The endoribonuclease YbeY from the Parcubacteria group poses a problem of mixed chemistry. The site spans strands, a helical stretch and a loop, with hydrophobic side chains lying among charged ones, and an antibody Fv must cover this surface while compensating the polar groups it takes away from water. All structures and outcomes here come from computation, and none has been measured.

The target sequence: MPQRVPFLALKDAALGASYDLSLVFVGPTRSRALNRTHRGNNKPANILSFPLSKTSGEIFIDLTTARKQAPDFDRSYTNFIAFLFIHGLFHLKGFDHSAIMERNERAIRKAFAI

The starting Fv: VH: QVQLQESGPGLVKPSETLSLTCTVSGFPVGDFLQHWVRQAPGKGLEWLGVIDFFGRTTYNTPFTSRLTISVDTSKNQFSLKLSSVTAADTAVYYCARHEGHSLGHWGQGTLVTVSS VL: EIVLTQSPDFQSVTPKEKVTITCRASQSVENYLHWYQQKPDQSPKLLIKHASTLESGIPSRFSGSGSGTDFTLTINSLEAEDAATYYCQQSEKLPFTFGQGTKLEIK

Folding the sequences together gives this model.
Amino acid sequence: MPQRVPFLALKDAALGASYDLSLVFVGPTRSRALNRTHRGNNKPANILSFPLSKTSGEIFIDLTTARKQAPDFDRSYTNFIAFLFIHGLFHLKGFDHSAIMERNERAIRKAFAI
Amino acid sequence: QVQLQESGPGLVKPSETLSLTCTVSGFPVGDFLQHWVRQAPGKGLEWLGVIDFFGRTTYNTPFTSRLTISVDTSKNQFSLKLSSVTAADTAVYYCARHEGHSLGHWGQGTLVTVSS
Amino acid sequence: EIVLTQSPDFQSVTPKEKVTITCRASQSVENYLHWYQQKPDQSPKLLIKHASTLESGIPSRFSGSGSGTDFTLTINSLEAEDAATYYCQQSEKLPFTFGQGTKLEIK
């Protein structure tokens, strides 16, 4: 588990304290399988989000893939995990990849110095 | 392409365990959340529970002590067991695949009668 | 648990007329409200998701509206094949719950 990422505080800020989140760290084999099934891409994914209800959902982070990709985003490993996690939270909230979603993500990152 | 098909005994005696299997095709069962829903004759739909990618389940409150949902990825199946059944458990049982926040693909349903 | 109450329970309608079915939630479900059609001896079929988004393959005569606690399914020009029972369902929180259903028959 990445040390010092404030997962609970980030989740509470983005989704609220009553949201039932399952956060799971997976390897490249599992992330590739899910990415192939859900996105049609036969390659590992750094993060995947699966809502269950408005108030519950699951996030999968592939730590191995994220570690390899962090330099491409000019981020430390731990900072990149936090960045990915915030991104996943807003996907669970119902945002798509959009200017609105990016704006909300930046606000949370600014508040937490991420 | 995406198909779900319920199977199992259509008649179950009171106090015994109702056991159903949902065989899925067109997708890996372990890569989706899966639900069970039932409908008593002439009545509405009742959500029973859901199973996630890790085998974690959430059951509707009246069923927490009697219901077991499980997954067999090697057979591309998930299953329902409901113990200690009574006539009130007579229903058509549906399996369904989770889609976003709703149930987008359903099996055809199977009637289970609990006969005393 | 969130209770969904549909109105009416039953409606007999002439072809080509407009049909309105309502669903009221016991507490806000925002737009996490979905509509299903169930024809006799068939499984439910998803029609509308998130209050107003038409599912792929569903005829455009179906539409949904509302948010919070009050929702409406509309069929703008009823066809004979639309004779079915319609259910609303909420995914605001678990357990998922369904309305009691509205049965439509064609005159």

Numbering runs sequentially along each chain. Antibody residues carry VH or VL, and all others belong to the target. Each mutant is made from and compared with the parent, the best design so far.

VH Phe32Leu + VL Tyr32Gln ranks worse than the starting design. In the parent, VH Phe32 of CDR-H1 rests against the target's helical Thr37 and His38, and VL Tyr32 of CDR-L1 lies against Lys54 in the target loop. Removing both rings may cost packing, but the mutant cannot be placed reliably, and neither replacement can be singled out.

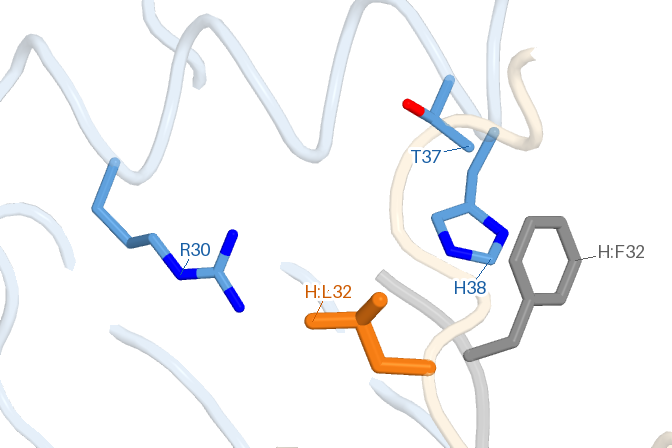
VH Phe32Leu is overlaid on the parent's pose near target Arg30, Thr37 and His38, with the old side chain gray, the new one orange and target residues blue. Here and below, any dashes link polar atoms that lie close in one sampled model; the text counts only contacts that most of the models share.

VL Tyr32Glu alone weakens predicted binding. A carboxylate might seem a natural partner for target Lys54, but lysine also has a long hydrocarbon stem that can lie along a ring. That packing may matter more than added charge, though no trustworthy pose is available to check.

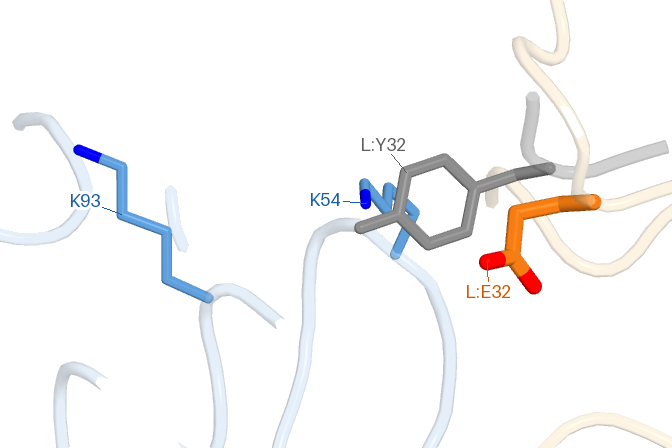
VL Tyr32Glu is shown with target Lys54 and Lys93.

With VH Asp31Lys, the design ranks worse. This CDR-H1 aspartate forms a salt bridge with target Arg30, packs against Leu34 and Thr37, hydrogen-bonds to Thr37 and makes a backbone hydrogen bond with His38. The mutant's pose is uncertain, but lysine plausibly turns the attraction to Arg30 into repulsion.

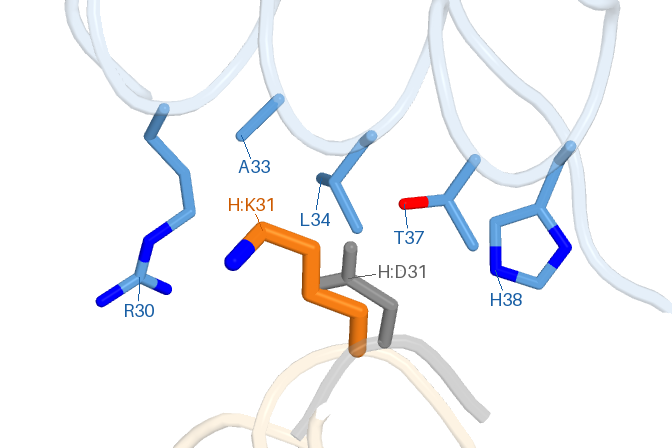
VH Asp31Lys is shown with target Arg30, Leu34, Thr37 and His38.

Predicted binding is also weaker for VH Asp31Trp + VL Ser91Asn. Tryptophan cannot reproduce the salt bridge to target Arg30, while VL Ser91 in CDR-L3 normally shares a main-chain hydrogen bond with Lys54. Losing the acid is a likely cost, but the new contacts remain unresolved and either replacement could contribute.

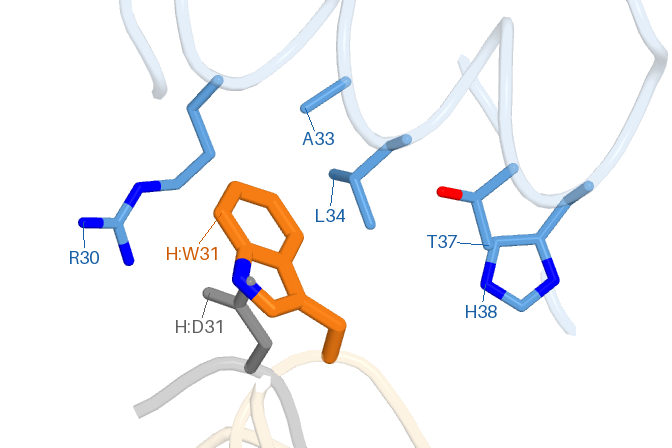
VH Asp31Trp appears beside target Arg30, Leu34, Thr37 and His38.

VH Leu33His + VH Asp52Leu ranks far better and becomes the parent. VH Asp52 in CDR-H2 holds a negative charge close to target Glu58, whereas leucine packs there without one. In CDR-H1, VH His33 keeps the old contact with target Leu52 and adds a hydrogen bond to Glu58. Elsewhere, VH Phe54 gains packing against Arg30 and VH Arg56 against Ser22, while VH His98 loses a hydrogen bond to the Pro51 backbone. Giving Glu58 a partner in place of a repelling neighbour probably explains the gain, though the credit cannot be divided.

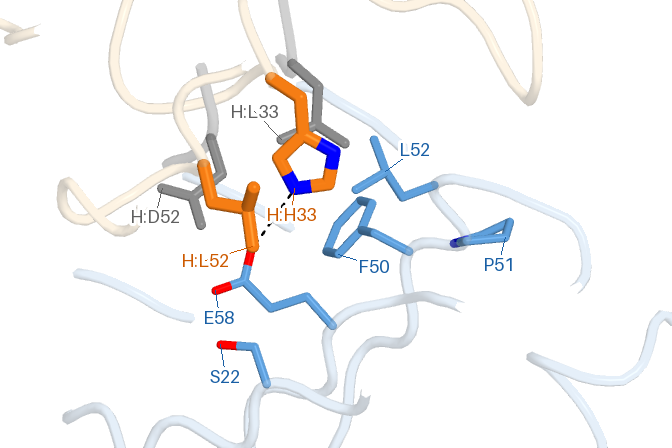
VH Leu33His + VH Asp52Leu is shown with target Ser22, Phe50, Pro51, Leu52 and Glu58.

VH His101Leu leaves predicted binding about the same and is not kept. The CDR-H3 histidine packs against target Pro51 and Ser53; leucine does likewise and also reaches target Leu52. The imidazole therefore seems dispensable, and the added contact brings no evident benefit.

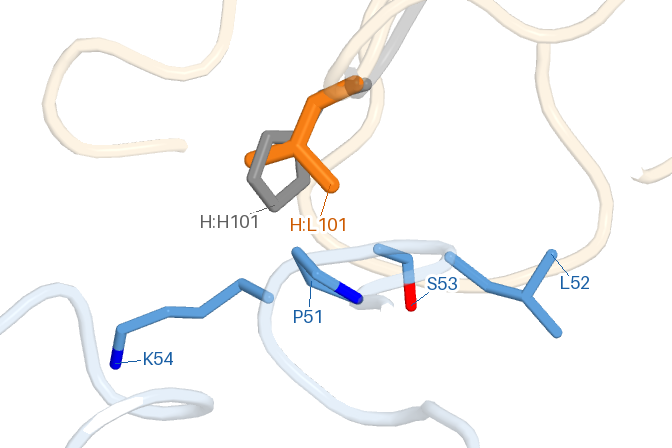
VH His101Leu appears with target Pro51, Leu52, Ser53 and Lys54.

The modelled interface deteriorates sharply with VH His35Ile + VH Phe54Tyr. VH His35 only grazes target Leu52, and isoleucine makes no lasting contact. The tyrosine keeps the phenylalanine's neighbours, target Val24, Val26, Arg30 and Phe60, while VH His101 loses its packing against Pro51. These small shifts do not explain so large a drop. A poorly accommodated hydroxyl or disturbed packing within the Fv could be responsible.

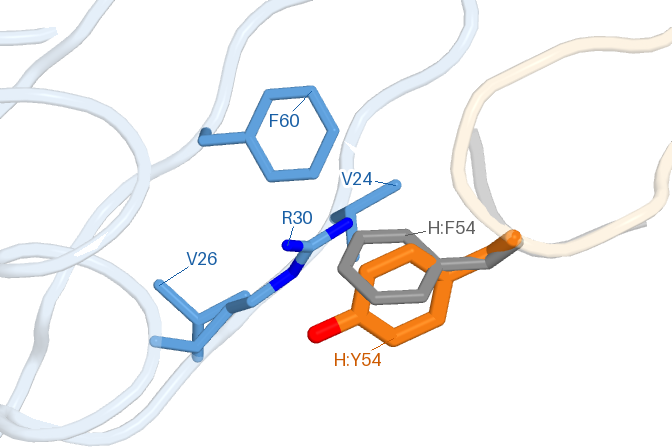
VH Phe54Tyr is shown among target Val24, Val26, Arg30 and Phe60.

VH Pro28Leu + VH Phe32His, both in CDR-H1, ranks worse. The proline's glancing contact with target Thr37 disappears, and the histidine packs against His38 alone, where phenylalanine also covers Thr37. Thinner coverage of the helix may be the cost, although removing proline could also loosen the loop.

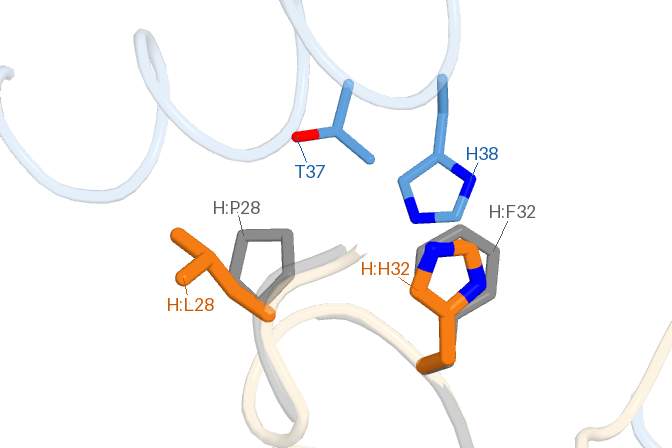
VH Pro28Leu + VH Phe32His appears with target Thr37 and His38.

VH Phe32Pro makes predicted binding far weaker. Proline gives up target Thr37 and scarcely reaches His38. VH Asp31 also loses its backbone hydrogen bond with His38, VH Phe53 its packing against Phe50, and VH Arg56 its contact with Ser22, although VH His33 picks up Phe50. Because proline restricts the backbone, these scattered changes suggest a reshaped loop on top of a missing aromatic ring.

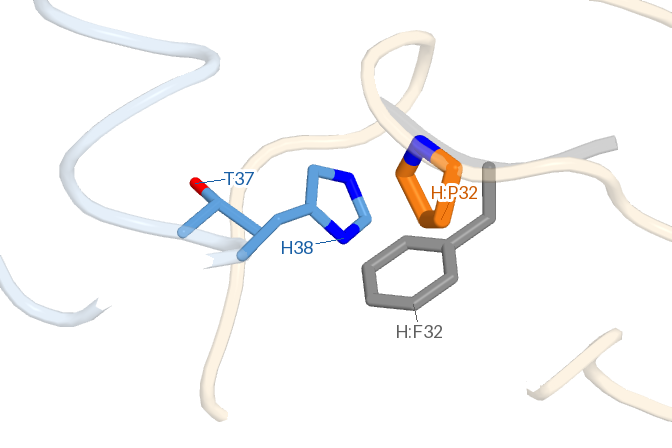
VH Phe32Pro is shown beside target Thr37 and His38.

VL Tyr32Leu ranks far worse. Leucine merely brushes target Lys54, and VL Glu92 loses its backbone hydrogen bonds with Thr55. Hydrophobicity alone appears insufficient. Taken with the glutamine and glutamate mutants, this suggests that a broad ring holds Lys54 and helps align the target loop with CDR-L3.

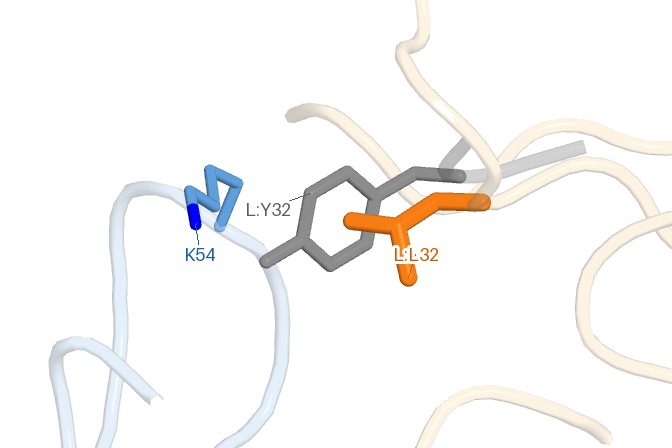
VL Tyr32Leu is shown with target Lys54.

For VH Pro28Leu + VH His101Val, the ranking is essentially unchanged, and the parent stays. Valine keeps target Pro51 and Ser53 and adds target Leu52, as leucine does at this position. The proline's faint touch on Thr37 goes, as does packing between VH Asp31 and Thr37. Unless the two effects cancel, VH Pro28Leu is tolerated, pointing to VH Phe32His as the likelier liability in the earlier pair.

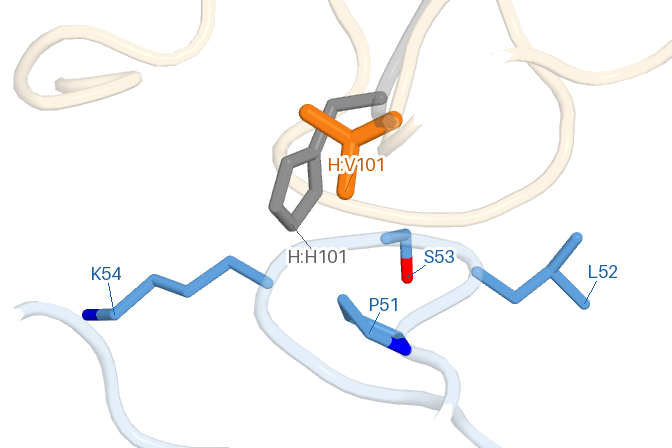
VH His101Val appears with target Pro51, Leu52, Ser53 and Lys54.

With VH His98Met + VL Ser91Trp, the modelled interface deteriorates. Methionine in CDR-H3 still packs against target Leu52 but lacks the histidine's hydrogen bond to that residue's backbone. The tryptophan exchanges a main-chain bond with Lys54 for packing against Ser53. VL Phe96 gains contact with target Leu52 and Ser53, and VH Phe53 a backbone bond with Arg30, but VH His101 loses Ser53 and VL Glu92 its bonds with Thr55. The new packing apparently fails to repay the lost hydrogen bonds.

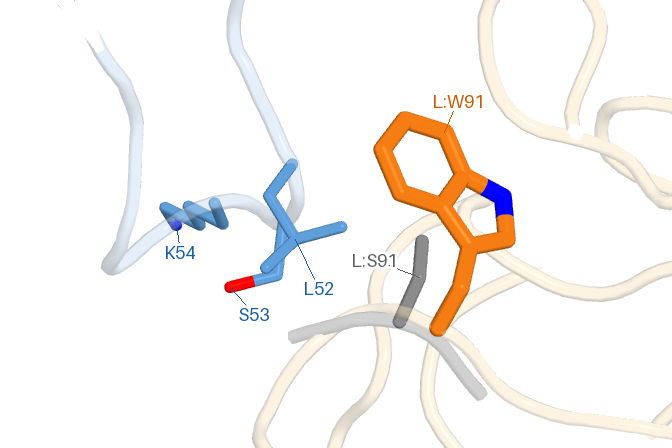
VL Ser91Trp is shown with target Leu52, Ser53 and Lys54.

Predicted binding is far stronger with VH Phe54Ser, which is carried forward. The CDR-H2 phenylalanine lies against target Val24, Val26, Arg30 and Phe60; serine instead makes both side-chain and backbone hydrogen bonds with Glu58. Neighbouring VH Phe53 gains its own backbone bond with Glu58 and packs against His38, while VH His33 loses its bond to Glu58 and VH Arg56 leaves Ser22. A small polar residue seems to let the loop settle around the carboxylate, outweighing the lost hydrophobic contact.

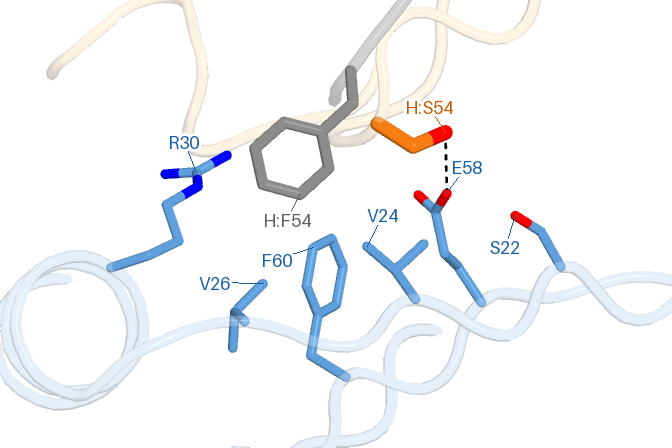
VH Phe54Ser is shown among target Ser22, Val24, Val26, Arg30, Glu58 and Phe60.

VH Arg56Tyr ranks far worse than this new parent, in which the CDR-H2 arginine forms a salt bridge with target Asp20. Tyrosine only skims Ser22, and VH Phe53 loses contact with His38. The missing charge pair is the most direct explanation.

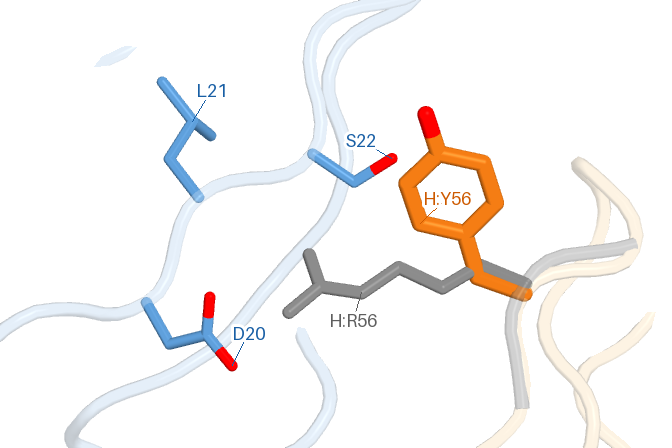
VH Arg56Tyr appears with target Asp20, Leu21 and Ser22.

VH Phe53Ile improves the modelled interface and joins the parent. Isoleucine retains packing against target Phe50 and Phe60 and the backbone bond with Glu58, but gives up Leu34, His38 and a backbone bond with Arg30. The contacts alone do not account for the gain; perhaps the smaller, branched side chain fits with less strain.

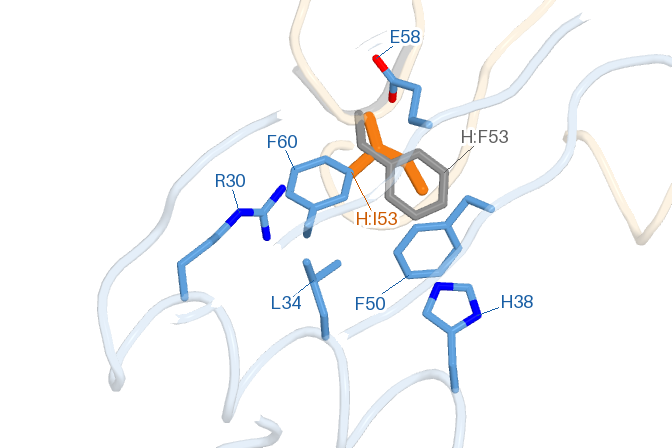
VH Phe53Ile is shown with target Arg30, Leu34, His38, Phe50, Glu58 and Phe60.

VH Gly30Trp + VL Tyr32Trp ranks about level with the parent and is not adopted. VH Trp30 keeps the glycine's backbone bond with target Arg30 and adds packing there. VL Trp32 covers Ser53 as well as Lys54, and VL Glu30 gains packing against Lys54. However, VH His98 loses its bond to the target Leu52 backbone, and VH His101 loses Ser53. Gains and losses may offset each other, and the result fits a preference for a ring beside Lys54.

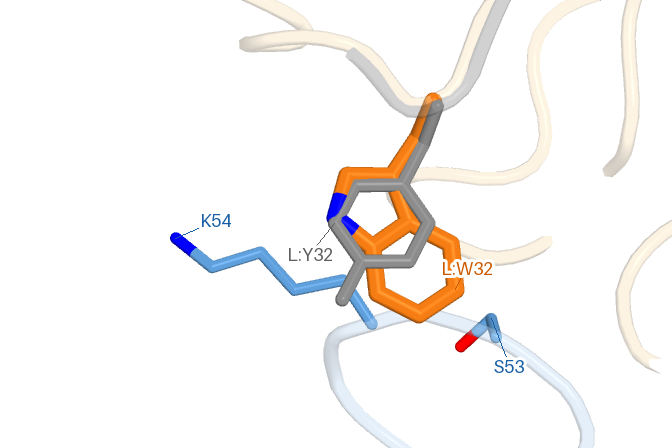
VL Tyr32Trp appears beside target Ser53 and Lys54.

The best design overall carries VH Leu33His + VH Asp52Leu + VH Phe53Ile + VH Phe54Ser. It ranks far better than the start, and its interface is predicted with confidence.

Its sequence: VH: QVQLQESGPGLVKPSETLSLTCTVSGFPVGDFHQHWVRQAPGKGLEWLGVILISGRTTYNTPFTSRLTISVDTSKNQFSLKLSSVTAADTAVYYCARHEGHSLGHWGQGTLVTVSS VL: EIVLTQSPDFQSVTPKEKVTITCRASQSVENYLHWYQQKPDQSPKLLIKHASTLESGIPSRFSGSGSGTDFTLTINSLEAEDAATYYCQQSEKLPFTFGQGTKLEIK

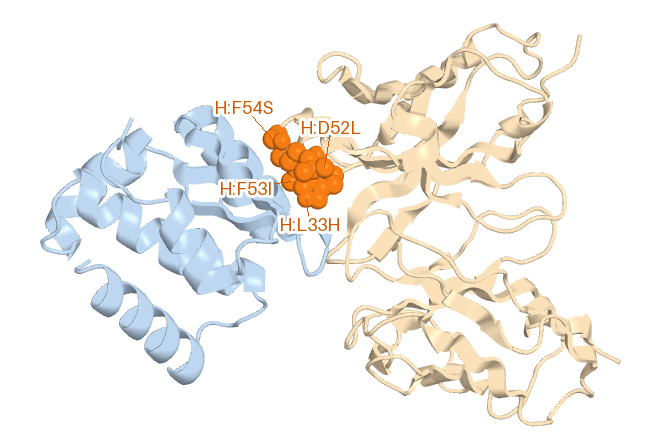
The whole final complex is shown with the target pale blue, the binder pale orange and the side chains that differ from the start as orange spheres.

Against this target, the predictions favor a CDR-H2 built around Glu58: an uncharged residue at VH 52, a small hydrogen-bonding one at VH 54, and a compact hydrophobe at VH 53 against Phe50 and Phe60, with VH Arg56 pairing with Asp20. VH His33 and VH His98 combine backbone recognition with packing against target Leu52, which VH Val50, VH Leu52, VL Leu94 and VL Phe96 also surround. Along the helix, the favored residues are an acid at VH 31 for Arg30 and phenylalanine at VH 32 for Thr37 and His38. At the target loop, they are an aromatic ring at VL 32 and a CDR-L3 that keeps its backbone bonds with Lys54 and Thr55. VH 101 is more permissive. The predictions argue against an acid beside Glu58, breaking the salt bridge to Arg30 or Asp20, proline at VH 32, and bulk that adds packing at the expense of hydrogen bonds to the target loop.